User: What surface does this nanobody cover on chorismate mutase from Peptoniphilus coxii?

Target: MERLRMEIDAIDDDVIRLLEKRFALSRAIGEEKKKEKREVKDGKRETFILEKIEKLAPEYNGEIALLYARLFELSRGLQA

Starting nanobody: QVQLVESGGGVVQAGGSLRLSCAASGSVSYIYAAAWYRQAPGNVRRLVAAIGYSPSSTNYEDSVRGRFTISRDNAENTVSLQMNSLKPEDTAIYYCNVLYLDSDDGLWYQSWGQGTQVTVSS

This is the structural model for those sequences.
Amino acid sequence: MERLRMEIDAIDDDVIRLLEKRFALSRAIGEEKKKEKREVKDGKRETFILEKIEKLAPEYNGEIALLYARLFELSRGLQA
Amino acid sequence: QVQLVESGGGVVQAGGSLRLSCAASGSVSYIYAAAWYRQAPGNVRRLVAAIGYSPSSTNYEDSVRGRFTISRDNAENTVSLQMNSLKPEDTAIYYCNVLYLDSDDGLWYQSWGQGTQVTVSS
Repeated sequence: MERLRMEIDAIDDDVIRLLEKRFALSRAIGEEKKKEKREVKDGKRETFILEKIEKLAPEYNGEIALLYARLFELSRGLQA
Repeated sequence: QVQLVESGGGVVQAGGSLRLSCAASGSVSYIYAAAWYRQAPGNVRRLVAAIGYSPSSTNYEDSVRGRFTISRDNAENTVSLQMNSLKPEDTAIYYCNVLYLDSDDGLWYQSWGQGTQVTVSS
């Protein structure tokens, strides 16, 4: 039990750091779109990510896709 | 906008069965993934079952595995939870959560149903 908990803790450290980077990139992409006066709408990009999730996560793609739905919502808010 | 309407809840005796349904209406183009959650009195909302892109991509909370079956009908934009061998411990408000493609703006959204009460009497 403790070994499995320690393994999850290490994974969570990486996930948190990657999410921080991902949100920073989302904001930067939103600023570039404003500078270029591009639309914030990313439906094709979101679909591409969901297709990747299906391929990369054969067992947990449902759970991961639902998690990414929140990431899409938050990312769109940061780009607005 | 998309509205999720949950149905099929109610009062049932232990050992009985119920089928919950979550119908998505409005500008729904496609449902990618869905889940059922439940919230017992005084507790946090917890995941019960999830279904992914493939109908066979399903996962269950250990306490319901083998008794509950999540399914999706893409033609009807409906997600269901078949609940068999119900126990008093299954008493809770059940919520559906759906990831769908909105045909109006081409974006993906997560939406929650209003909740439906399931009460299992001993």

Advisor: It covers a mostly helical surface, where target L50, A65, L66, A69 and F72 form a hydrophobic patch bordered by charged residues. Every structure and binding verdict here is computed, not measured. Numbering runs sequentially along each chain, without an antibody scheme.

User: The first candidate carries Y53D and L99Q. Binder Y53, in CDR2, rests against target E54, and L99, in CDR3, against L50, A65 and A69. How does it fare?

Advisor: It ranks far lower than the start, which remains the incumbent. No reliable binding mode emerges. Aspartate may repel E54, and glutamine may suit the hydrophobic patch poorly, but their effects cannot be separated.

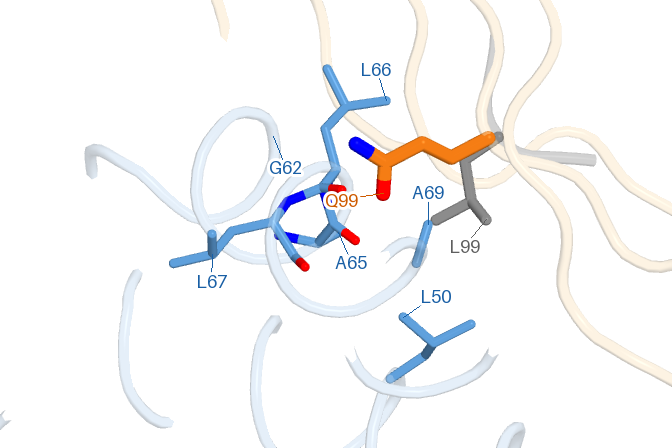
L99Q overlaid on the earlier pose near target L50, A65 and A69, with the old side chain gray, the new orange and target residues blue. Only one of the repeated predictions is pictured each time, with dashes for its possible hydrogen bonds; only those that persist from model to model count as bonds in the text.

User: What about Y30R in CDR1, where the tyrosine makes no lasting contact?

Advisor: The ranking is about level, so the incumbent stays. Arginine finds no regular partner either, which probably explains the indifference.

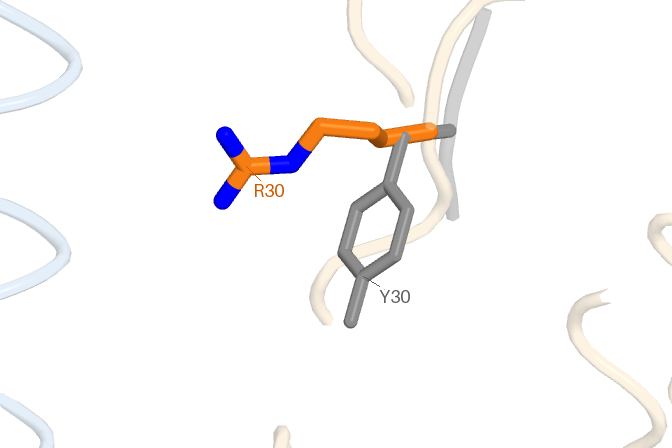
Y30R, with no target residue near enough to draw.

User: And Y53K? Besides leaning on target E54, Y53 hydrogen-bonds to N61 through its backbone.

Advisor: This ranks higher and becomes the incumbent. Lysine keeps both contacts and adds a salt bridge to E54, so complementary charge is the likely gain.

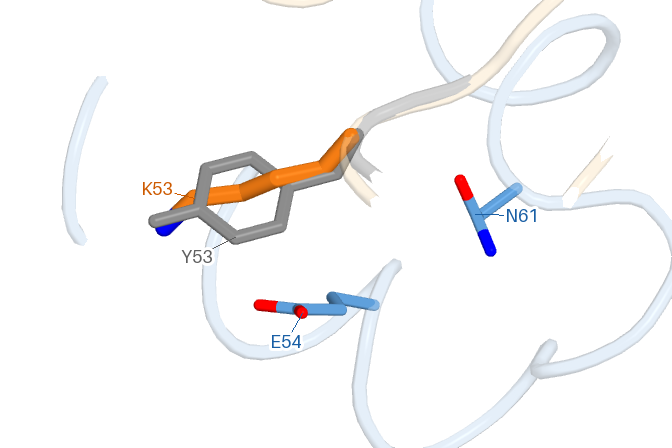
Y53K beside target E54 and N61.

User: Next come Y30R, K53M, N59H and Q110D. Y30 is free, and K53 pairs with target E54. N59 in CDR2 touches E59, Y60 and E63, while Q110 in CDR3 touches L66 and A69.

Advisor: The candidate ranks higher, and all four mutations carry forward. The nanobody settles differently, with R30 forming salt bridges to target E51 and E54. M53 lies against I53, E54 and N61, H59 hydrogen-bonds to E63, and D110 pairs with R70. Binder Y32 trades its bonds to the target backbone for one to E51. The new charge pairs plausibly help, though no single mutation can claim the credit. Y30R did nothing alone, so any benefit seems to depend on its setting.

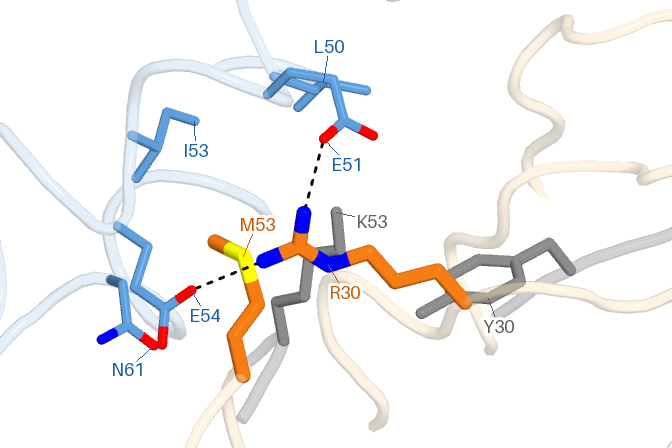
K53M and Y30R near target E51, I53, E54 and N61.

User: Does V28I matter? This CDR1 valine has no consistent target partner.

Advisor: The ranking is essentially unchanged, and V28 stays. Isoleucine also fails to engage the target, so its extra carbon presumably adds nothing.

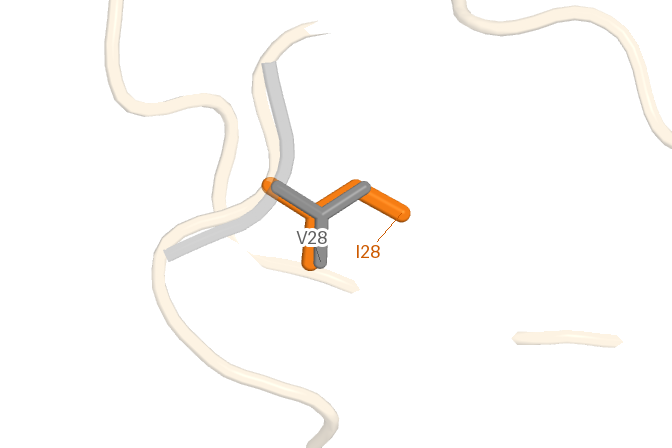
V28I, with no target residue within drawing range.

User: Consider Y32H, L99I, G106K and W108Q. Y32 contacts target L50 and E51, and L99 now covers A65, L66 and A69. In CDR3, G106 grazes T47, while W108 spans E46, T47, L50, A69 and F72.

Advisor: It falls far below the incumbent, with no dependable docking. Losing the broad tryptophan ring is a plausible cause, but the other three mutations may contribute.

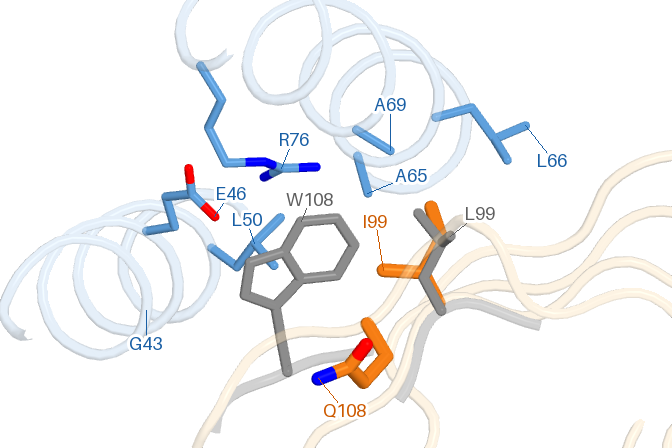
W108Q and L99I overlaid on the earlier pose near target E46, L50, L66 and A69.

User: How about L99V with D110Y, changing the leucine on the hydrophobic patch and the aspartate paired with target R70?

Advisor: That ranks lower. V99 still meets L66 and A69 but misses A65, and Y110 lies against A69 and R70 without a salt bridge. The nanobody repositions, and R30 loses its salt bridges too. Shorter reach and lost charge pairing could both matter.

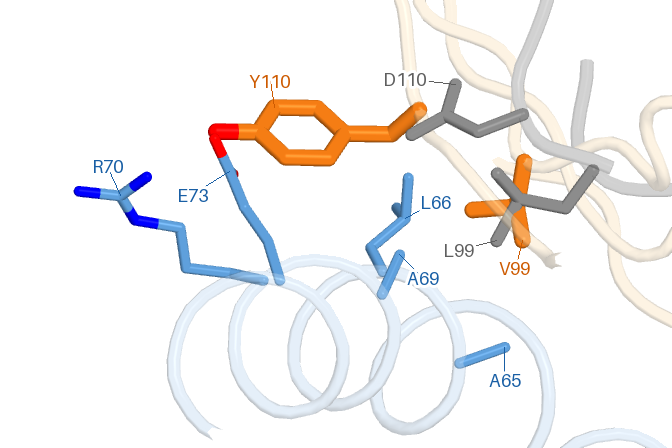
L99V and D110Y near target A65, L66, A69 and R70.

User: And S57L with W108L? S57, in CDR2, hydrogen-bonds to target N61 and the backbone of E59 and G62, and W108 stretches from E46 to F72.

Advisor: The pair ranks far lower and yields no trustworthy pose. Leucine is hydrophobic but lacks tryptophan's breadth and its ring hydrogen-bond donor. It may also be too bulky at 57.

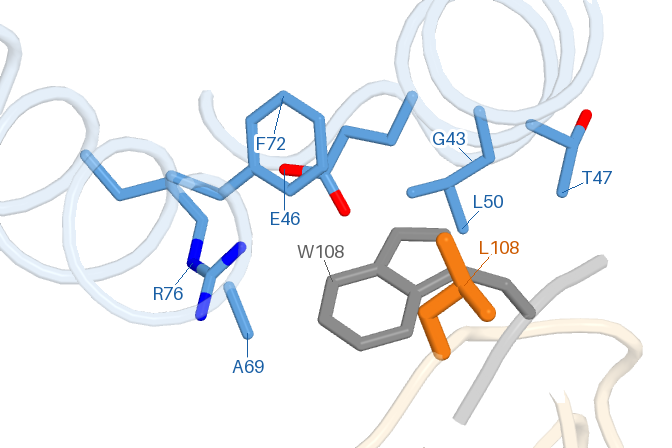
W108L near target E46, T47, L50 and F72.

User: What of Y32M, H59F, L99M and L107G? Y32 meets target L50 and E51, H59 bonds to E63, L99 sits on the hydrophobic patch, and L107 in CDR3 rests against G43 and K44.

Advisor: They rank far lower, and the placement on the target is unresolved. The set removes hydrogen-bonding groups at 32 and 59 and the side chain at 107, so several losses may add up.

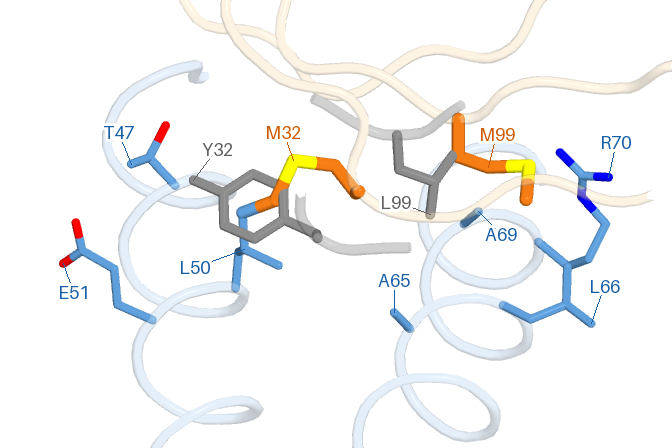
L99M and Y32M near target L50, E51, A65 and L66.

User: What does S57T do alone, given the serine's hydrogen bonds to target E59, N61 and G62?

Advisor: It ranks lower. Threonine keeps a hydroxyl yet loses those bonds and only brushes P58, E59 and N61, although binder H59 gains contact with Y60. The added methyl may keep the hydroxyl from lining up.

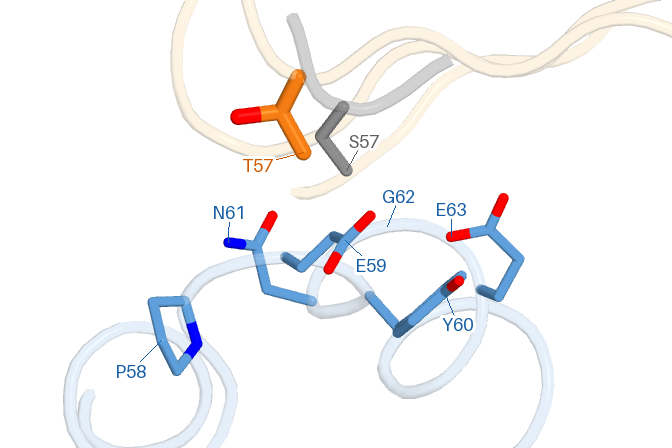
S57T beside target P58, E59, N61 and G62.

User: Then S57P with D110E, replacing that same serine and the aspartate that pairs with target R70?

Advisor: This candidate ranks higher and takes over as incumbent. P57 nestles against E59 and N61, and E110 keeps the R70 salt bridge. Binder S54 gains backbone hydrogen bonds to E54 and N61, and P55 meets P58. Proline may hold CDR2 in a shape that compensates for the lost hydroxyl, though glutamate's longer reach could also help.

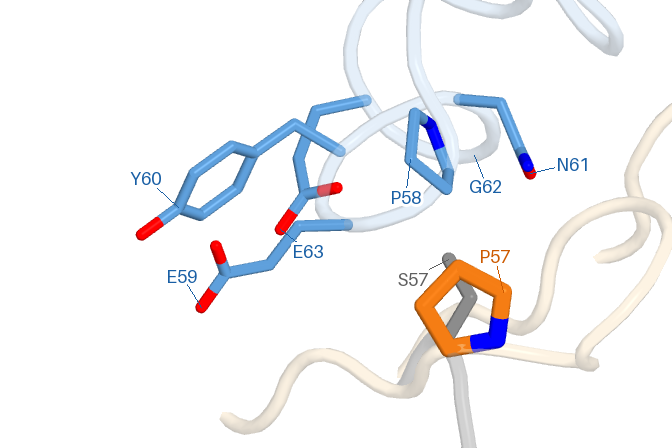
S57P beside target P58, E59 and N61.

User: How do R30H and W108K fare? R30 pairs with target E51 and E54, and W108 covers L50, A69 and F72 while bonding to E46.

Advisor: They rank far below the incumbent, and no convincing complex forms in the prediction. Mostly neutral histidine is a weak substitute in salt bridges, and lysine probably cannot cover the patch as a flat ring does.

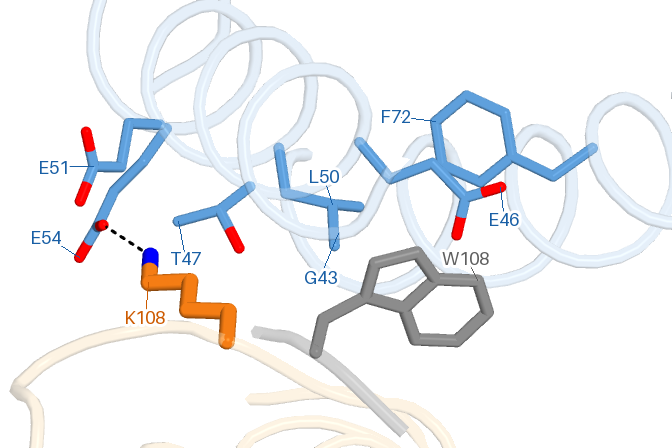
W108K near target E46, T47, L50 and F72.

User: What about A50I and L99E? Binder A50, in CDR2, just reaches target L66, while L99 contacts A65, L66 and A69.

Advisor: The result ranks far lower. I50 gains contact with G62, E63 and L66, but E99 retains only A65. The binder moves, separating its A33 from L66 and its R30 from E51. A charge on the hydrophobic patch is probably costly, and bulk at 50 may add to that.

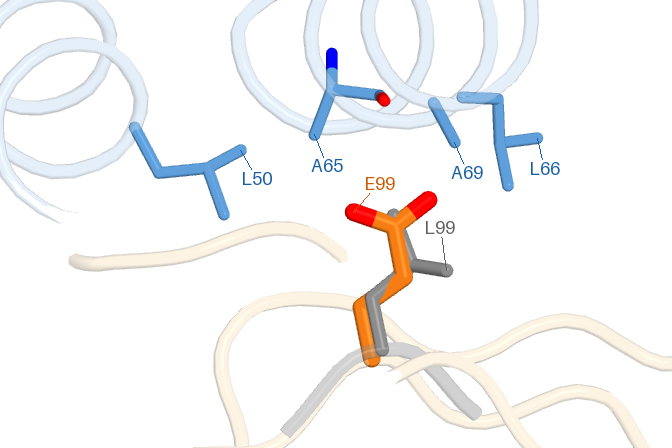
L99E near target L50, A65, L66 and A69.

User: And E110Q by itself, at the glutamate paired with target R70?

Advisor: It ranks lower. Glutamine loses the salt bridge and merely skims L66, A69 and E73. Because the two side chains are nearly the same size, this is good evidence that the negative charge matters.

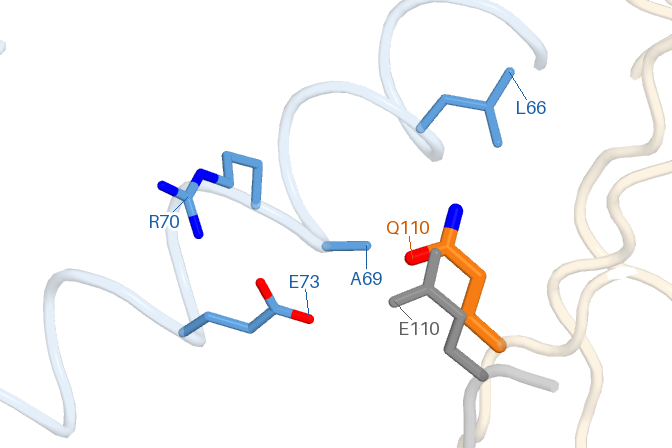
E110Q near target L66, A69, R70 and E73.

User: What happens with M53K and E110Y? M53 lies against target I53, E54 and N61, and E110 pairs with R70.

Advisor: The candidate ranks far lower. K53 touches E54 without a salt bridge and loses I53, while Y110 lies on L66 and A69, away from R70. In the altered pose, R30 lets go of E54 and Y32 of E51. Lysine helped at 53 earlier, so its value apparently depends on context, and the lost acid at 110 may explain much of the drop.

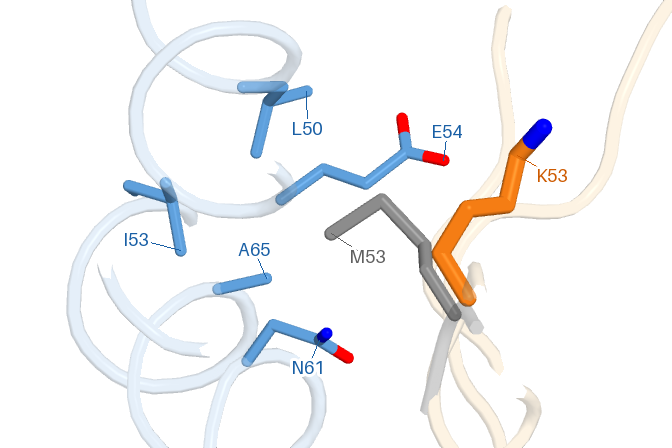
M53K near target I53, E54 and N61.

User: Take Y32W, H59V, N97R and G106L. Y32 contacts target L50 and E51, and H59 bonds to E63. N97, in CDR3, and G106 only graze L66 and T47, respectively.

Advisor: Together they rank far lower, leaving no credible pose to inspect. Three positions grow and valine cannot bond to E63, so crowding and lost polar contacts are both possible.

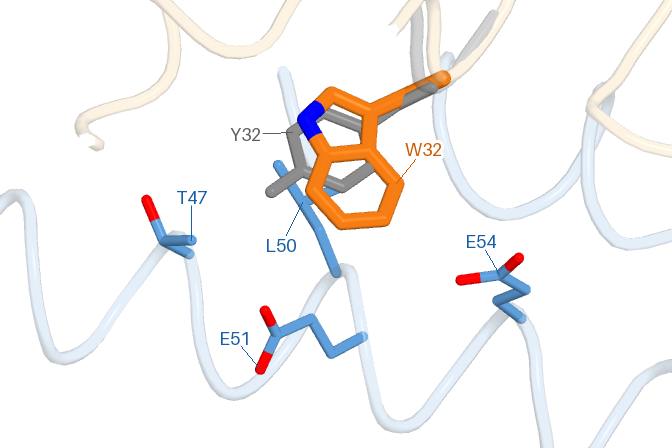
Y32W near target T47, L50, E51 and E54.

User: How about T58S, H59G, D105N and L107M? T58 in CDR2 brushes target E63, H59 bonds to it, D105 in CDR3 is unengaged, and L107 meets G43 and K44.

Advisor: This ranks lower. M107 keeps leucine's contacts and N105 gains a backbone bond to K44, but S58 and G59 largely abandon E63. Binder M53 also loses I53, and S54 its backbone bonds. A loosened CDR2 seems to outweigh the CDR3 gain.

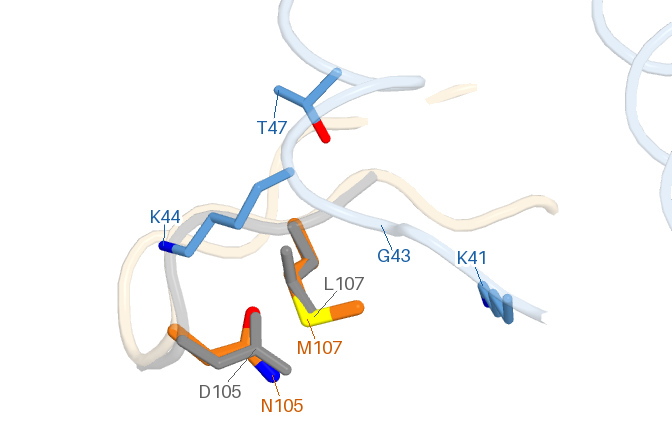
L107M and D105N near target K41, G43 and K44.

User: And A50Y alone, where the alanine scarcely reaches target L66?

Advisor: It ranks lower. Tyrosine contacts G62, E63 and L66 and hydrogen-bonds to E63, but binder H59 loses its own hold on E63. The larger side chain appears to displace a useful neighbor.

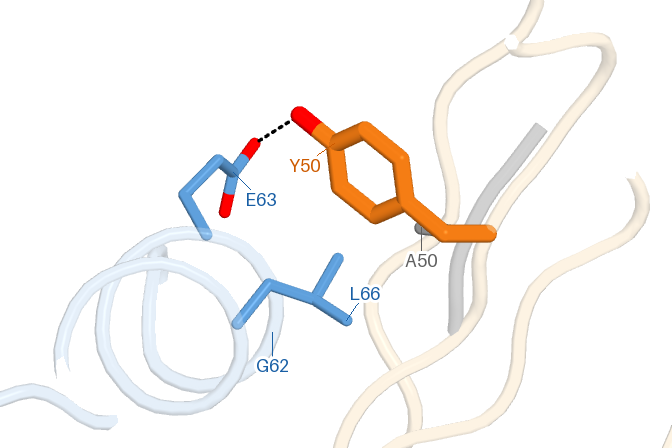
A50Y beside target G62, E63 and L66.

User: What about A33I? This CDR1 alanine sits against target L66.

Advisor: It ranks far lower. Isoleucine touches G62 and L66, while binder L99 loses A65 and L66. The added bulk probably keeps that leucine from seating on the patch.

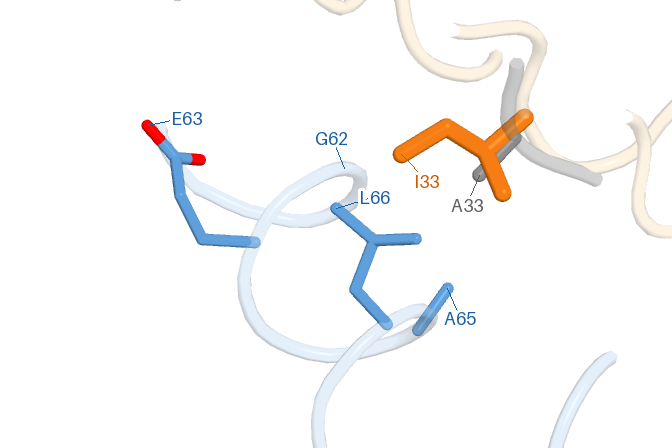
A33I near target G62, A65 and L66.

User: Which design is best overall?

Advisor: The incumbent established by S57P and D110E. Relative to the start, it carries Y30R, Y53M, S57P, N59H and Q110E, and it ranks far higher, with a confidently predicted interface.

Final sequence: QVQLVESGGGVVQAGGSLRLSCAASGSVSRIYAAAWYRQAPGNVRRLVAAIGMSPSPTHYEDSVRGRFTISRDNAENTVSLQMNSLKPEDTAIYYCNVLYLDSDDGLWYESWGQGTQVTVSS

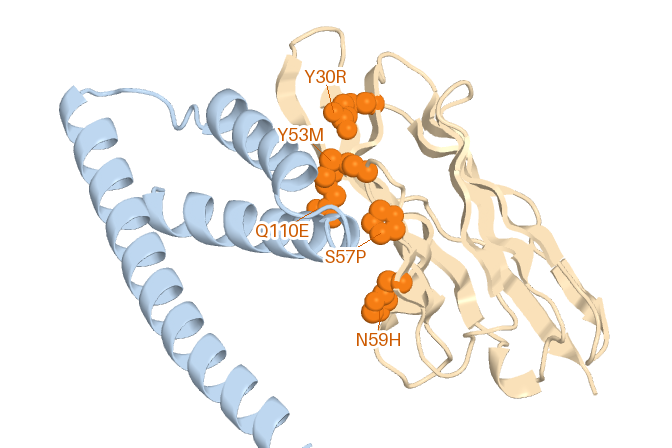
The final complex, with the target pale blue, the binder pale orange and side chains that differ from the start as orange spheres.

User: So what does this target want from a binder?

Advisor: The predictions favor a hydrophobic center with matched charges around it. Binder L99 covers target A65, L66 and A69, W108 spreads over L50, A69 and F72, and Y32 links L50 and E51. Every candidate replacing one of these ranks lower, though always with other mutations present.

At the rim, they favor an acid at binder 110 facing R70, arginine at 30 facing E51 and E54 in this pose, and a hydrogen-bonding residue such as histidine at 59 facing E63. In CDR2, methionine at 53 and proline at 57 fit along the target stretch from I53 to N61, though neither is tested alone.

They argue against neutralizing 110, using threonine at 57, placing polar or charged side chains on the hydrophobic patch, and enlarging the alanines at 33 and 50, where new contacts come at the expense of neighboring ones.